Engineer: An exposed strand offers backbone groups that need hydrogen-bond partners, amid both greasy and charged side chains. How does a minibinder satisfy such a site on the DUF1508 domain-containing protein from Alphaproteobacteria?

The target sequence is: MTDPSSRPFLIKKDAEGHFRLTVRTTRYNSQGYPLVTATLQDELFKTANAARAFAQENFKAKPGEYSTK

The starting binder, 92 residues long, is: MSEEEVLKRILTQFEIFSGIKVKEFSAYKNGWVFMKKKKTHYAARIKKRNGIFTFEFEKKSKSRLSRLEIEFDEKNVLYVIFDIVELMLLLL

This is the structural model for those sequences.
């Protein structure tokens, strides 16, 4: 599996059959210490394509920036 | 600093700012600690591997699940605790 820093948008199907989007980012606090955060978005998607469209619209996701793992 | 010590520091600060109390600390098998406020359930866990802590925080209300995961260097624990708590508060 590739490093999630190059693929910040994780799309996985949950146990109830909905696709969910997790957005991973590296952020630095005011003192310069790094935190790598992954936040599961509230939205539920019927298809992986719908999740990708949401990521593109709301987070400017690009085609090579998705992962499934 | 141990996983348990770091988790307690994070959750103690979280309680101060949120009013959400830990039901009980548990390190057995899965390592999840559970909290509740009204009808909303929260769970937190921390693991250390290769000098990196991974803190997990979940909020479950009815059928909705919100989840936050934060990785940080073990050497930076004391410098990032409030940032972790701030991110948890944003999830509420």

Analyst: Binder strand 4 pairs with the backbone of target Val36, Ala38 and Leu40, while binder helix 2 lies against target Arg27, Asn29, Tyr33 and Leu35. All structures and outcomes here come from computation, with nothing measured experimentally. Each round modifies the best design so far, the template.

Engineer: What does Phe72Arg do on strand 4?

Analyst: It scores far below the template. The phenylalanine only grazes target Pro34, yet with arginine no reliable complex is predicted. That light contact hardly explains the loss; perhaps the ring supports the binder's own fold.

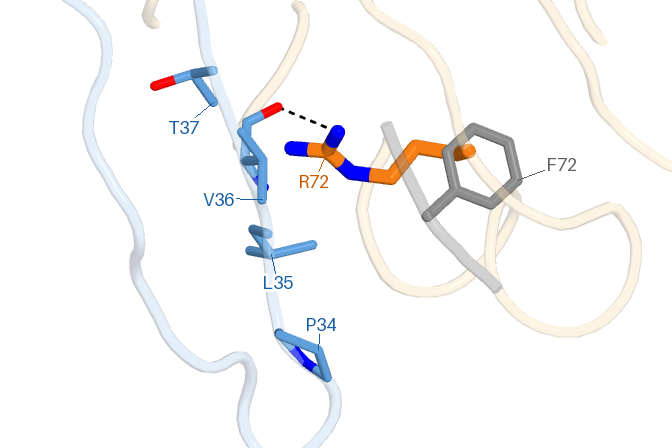
Phe72Arg beside target Pro34 to Thr37, with the old side chain gray, the new one orange and target residues blue. Here and below, any dashes link polar atoms that lie close in one sampled model; the description keeps to bonds found in a majority of the models.

Engineer: And Ser26Glu in a loop, with Leu91Phe on helix 2?

Analyst: The pair ranks better and becomes the template. Phe91 rests on target Thr39, where leucine had no lasting contact, and binder Arg64 picks up target Leu44. Position 26 stays out of the interface, so the ring's reach is a plausible cause, though not isolated here.

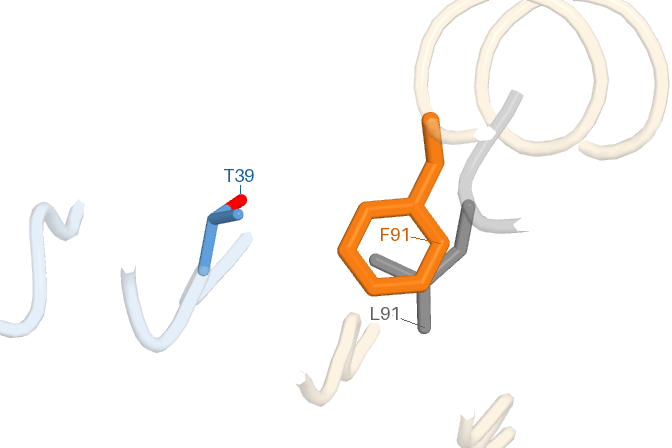
Leu91Phe beside target Thr39.

Engineer: How does Ile70Lys fare on strand 4?

Analyst: It ranks far worse. Isoleucine sits against target Leu35, whereas the lysine variant cannot be placed reliably. A charge is probably costly against that hydrocarbon surface.

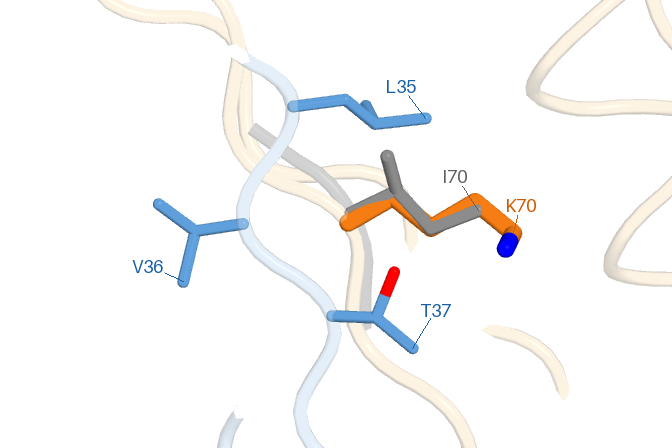
Ile70Lys with target Leu35, Val36 and Thr37.

Engineer: What about Arg67Gln on strand 4 with Asp83Gln on helix 2?

Analyst: This round scores far below the template. Arg67 pairs with and leans on target Leu40; Asp83 hydrogen-bonds to target Asn29 and touches Leu35. The variant has no dependable docking arrangement, and either replacement could be responsible.

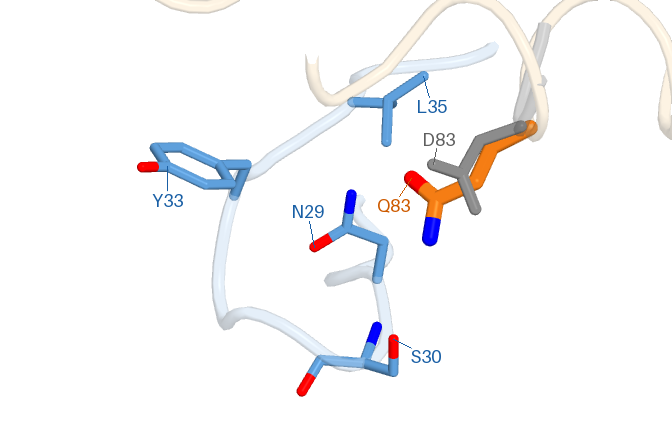
Asp83Gln laid onto the earlier design's pose, near target Asn29, Tyr33 and Leu35.

Engineer: Suppose strand 4 takes Leu68Glu and Glu69Gln, and helix 2 takes Ile84Arg and Phe91Tyr?

Analyst: The design ranks far worse, with no credible complex. In the template, Glu69 pairs with target Ala38 and Phe91 meets Thr39. Binder Leu68 brushes target Ala38 and Thr39, and Ile84 brushes target Leu35. Charging those two greasy positions may disturb the binder's core, but the four effects are inseparable.

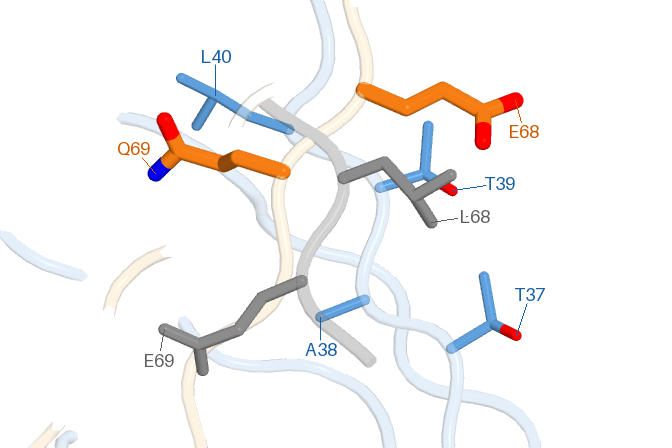
Glu69Gln and Leu68Glu opposite target Thr37 to Leu40.

Engineer: And Leu65Glu on strand 4 with Tyr79Thr on helix 2?

Analyst: They score about level, so the template stays. Both backbone hydrogen bonds survive, from position 65 to target Arg20 and from 79 to target Asn29. Threonine still meets target Tyr33 and adds Gln31, perhaps offsetting the lost contact with target Leu44 and hydrogen bond to Asp42.

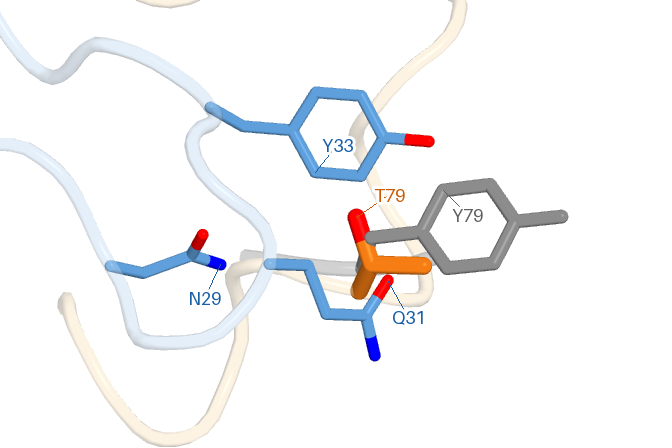
Tyr79Thr among target Asn29, Gln31 and Tyr33.

Engineer: What does Leu65Met do alone?

Analyst: The modelled interaction gets stronger, and Met65 is carried forward. It keeps the backbone bond to target Arg20 and settles against Leu40, a contact leucine makes in the starting design but not in the template. The flexible, nonpolar chain seems to fit well enough to outweigh losing the target Leu44 contact and Asp42 hydrogen bond.

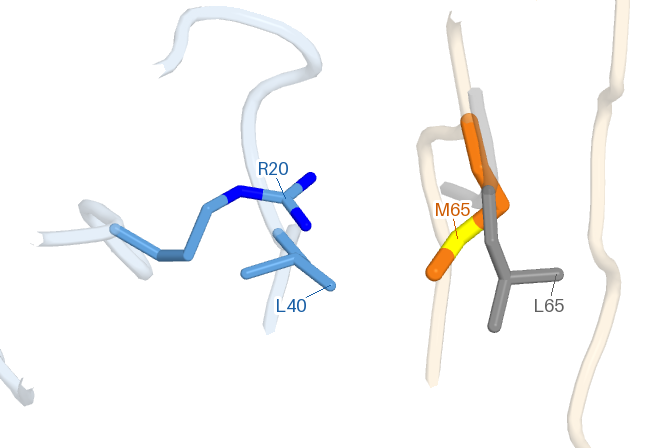
Leu65Met with target Arg20 and Leu40.

Engineer: What happens with Ile70Ala?

Analyst: It scores far below the template. Alanine merely skims target Leu35, Val36 and Thr37. Despite some new contacts elsewhere, Met65 leaves target Leu40 and Tyr79 loses its bond to target Asn29. Together with the lysine result, this suggests position 70 needs nonpolar bulk.

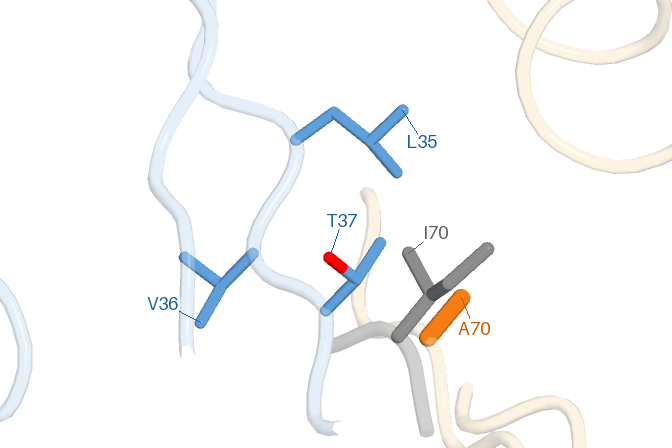
Ile70Ala facing target Leu35, Val36 and Thr37.

Engineer: How about Met65His, Ser66Asn and Leu68Tyr on strand 4, plus Asn76Tyr on helix 2?

Analyst: That combination ranks far worse. Asn66 hydrogen-bonds to target Asp42, Tyr68 reaches target Thr37, and Tyr76 keeps target Tyr33 while adding packing and a hydrogen bond at Pro34. However, position 65 loses target Arg20 and Leu40, Arg67 stops leaning on that leucine, and Phe91 leaves target Thr39. The new contacts apparently cannot repay those losses.

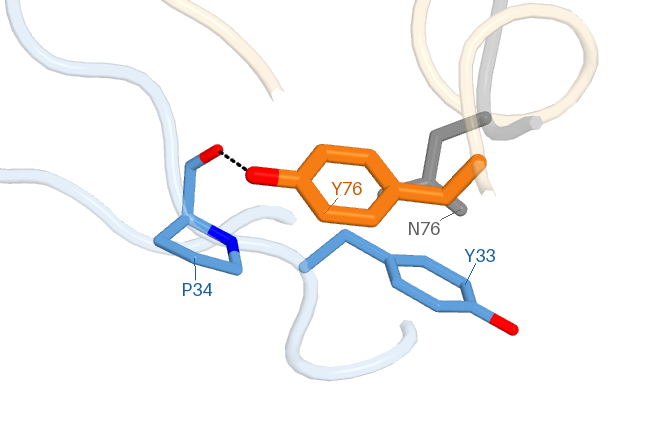
Asn76Tyr beside target Tyr33 and Pro34.

Engineer: And Val80Ala on helix 2?

Analyst: The modelled interaction gets weaker. Valine presses on target Leu35, which alanine scarcely reaches, and Asp83 loses its hydrogen bond to target Asn29. Other binder residues gain contacts, but valine's two extra carbons probably help seat the helix.

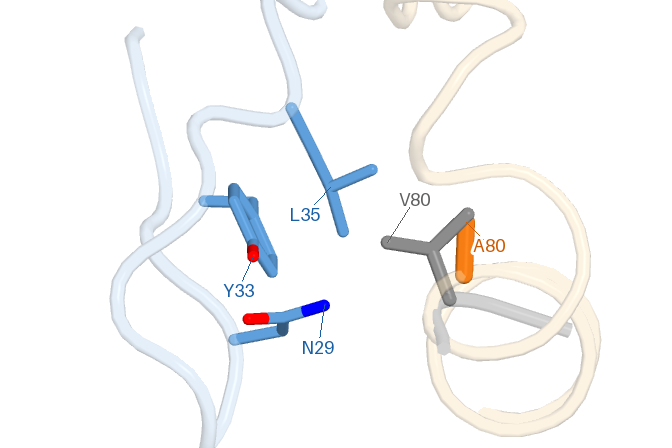
Val80Ala near target Asn29, Tyr33 and Leu35.

Engineer: What comes of Glu71Gln on strand 4?

Analyst: The ranking is essentially unchanged, and the template keeps glutamate. Either residue pairs with target Val36 through its backbone, so the charge appears dispensable.

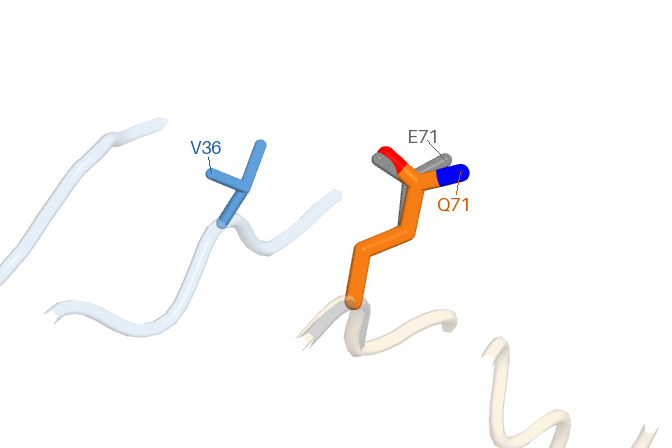
Glu71Gln opposite target Val36.

Engineer: What about Ser66Glu with Asp83Asn?

Analyst: They score far below the template, and no trustworthy placement emerges. Ser66 lies against target Asp42, which could repel a glutamate. Asparagine removes the charge from Asp83, the partner of target Asn29. Either explanation is possible.

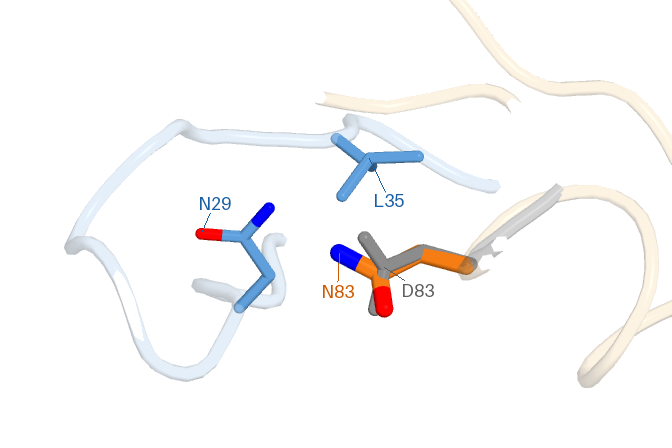
Asp83Asn laid onto the earlier design's pose, with target Asn29 and Leu35.

Engineer: And Ser66Met with Glu69Lys?

Analyst: This pair ranks far worse. The binder shifts: position 66 moves from target Asp42 to Pro34, while Lys69 pairs with target Val36 as well as Ala38 and touches Thr37. Arg67 no longer rests on target Leu40. The strand's new alignment presumably fits less well.

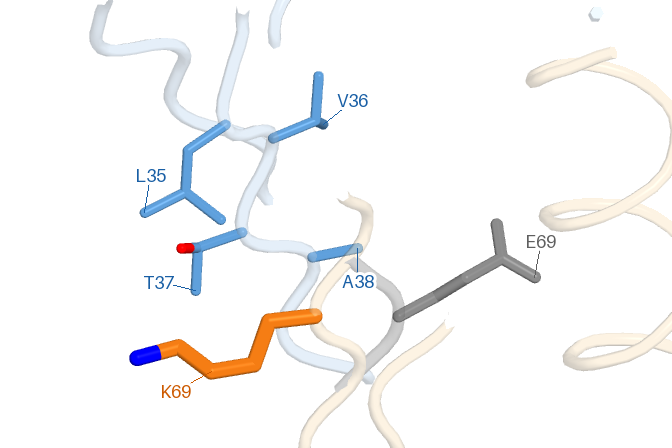
Glu69Lys along target Leu35 to Ala38.

Engineer: How does Phe91Val compare?

Analyst: The modelled interaction gets much weaker. Valine loses target Thr39 without finding another partner, and Ser66 comes away from target Asp42. Leucine also lacks a steady contact here, so this single replacement supports a need for the ring's reach.

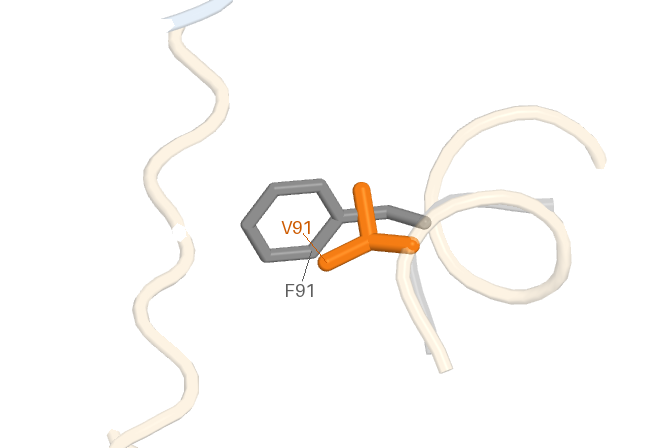
Phe91Val with the old binder laid onto the new pose and no target residue close enough to draw.

Engineer: What of Glu69Met, Ile70Thr, Asn76Met and Tyr79Asn together?

Analyst: They score far below the template. Met69 retains the pairing with target Ala38, and Met76 still meets target Tyr33. Thr70 trades packing against target Leu35 for a hydrogen bond to the Val36 backbone, while Asn79 exchanges target Asn29 and Tyr33 for Gln31. Lost nonpolar contact at 70 fits the earlier rounds, though it is not isolated.

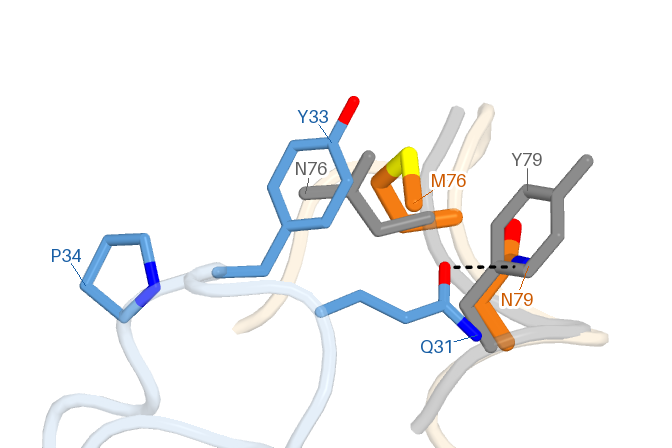
Tyr79Asn and Asn76Met near target Gln31, Tyr33 and Pro34.

Engineer: And Glu3Pro in helix 1, Lys62Gly in a loop, and Glu69Thr and Asp73Phe on strand 4?

Analyst: This set scores above the template and replaces it. Phe73 covers target Met1 and Pro34, where aspartate had no stable contact. Thr69, a residue well suited to strands, preserves the pairing with target Ala38. Binder Arg64 gains a salt bridge to target Glu43, and Glu71 meets target Met1. Positions 3 and 62 remain outside the interface. The added hydrophobic contact plausibly helps, but no replacement can take sole credit.

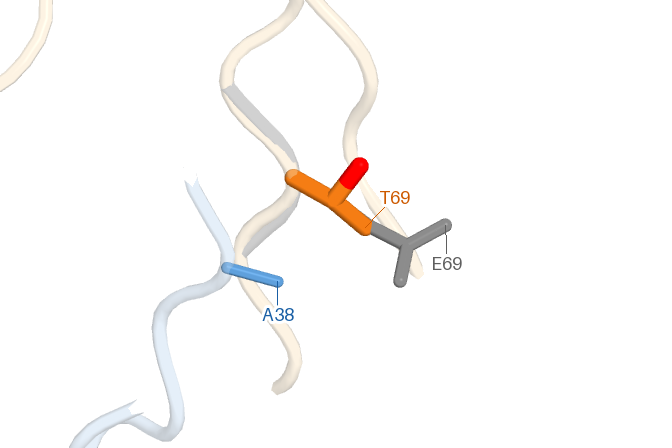
Glu69Thr opposite target Ala38.

Engineer: Which design is best overall?

Analyst: That one, which ranks far better than the start. It carries Glu3Pro, Ser26Glu, Lys62Gly, Leu65Met, Glu69Thr, Asp73Phe and Leu91Phe.

Its sequence is: MSPEEVLKRILTQFEIFSGIKVKEFEAYKNGWVFMKKKKTHYAARIKKRNGIFTFEFEKKSGSRMSRLTIEFFEKNVLYVIFDIVELMLLFL

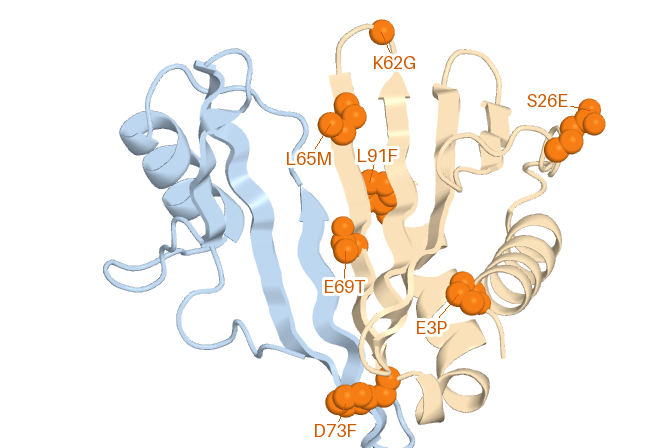
The final complex, with the target pale blue, the binder pale orange and side chains that differ from the start as orange spheres.

Engineer: So what does this target want from a binder?

Analyst: The predictions favor backbone pairing from binder positions 67, 69 and 71 to target Leu40, Ala38 and Val36, surrounded by nonpolar packing. Branched Ile70 and Val80 cover target Leu35, flexible Met65 meets target Leu40, and aromatic Phe91 reaches target Thr39. With less certainty, since the evidence comes from combined replacements, they favor Phe73 against target Met1 and Pro34, Asp83 bonding to target Asn29, and small Ser66 beside target Asp42, with Arg64 countering that acidic loop.

They disfavor charging or shrinking position 70, shrinking 80 or 91, putting arginine at 72, and gaining hydrogen bonds at the expense of existing packing.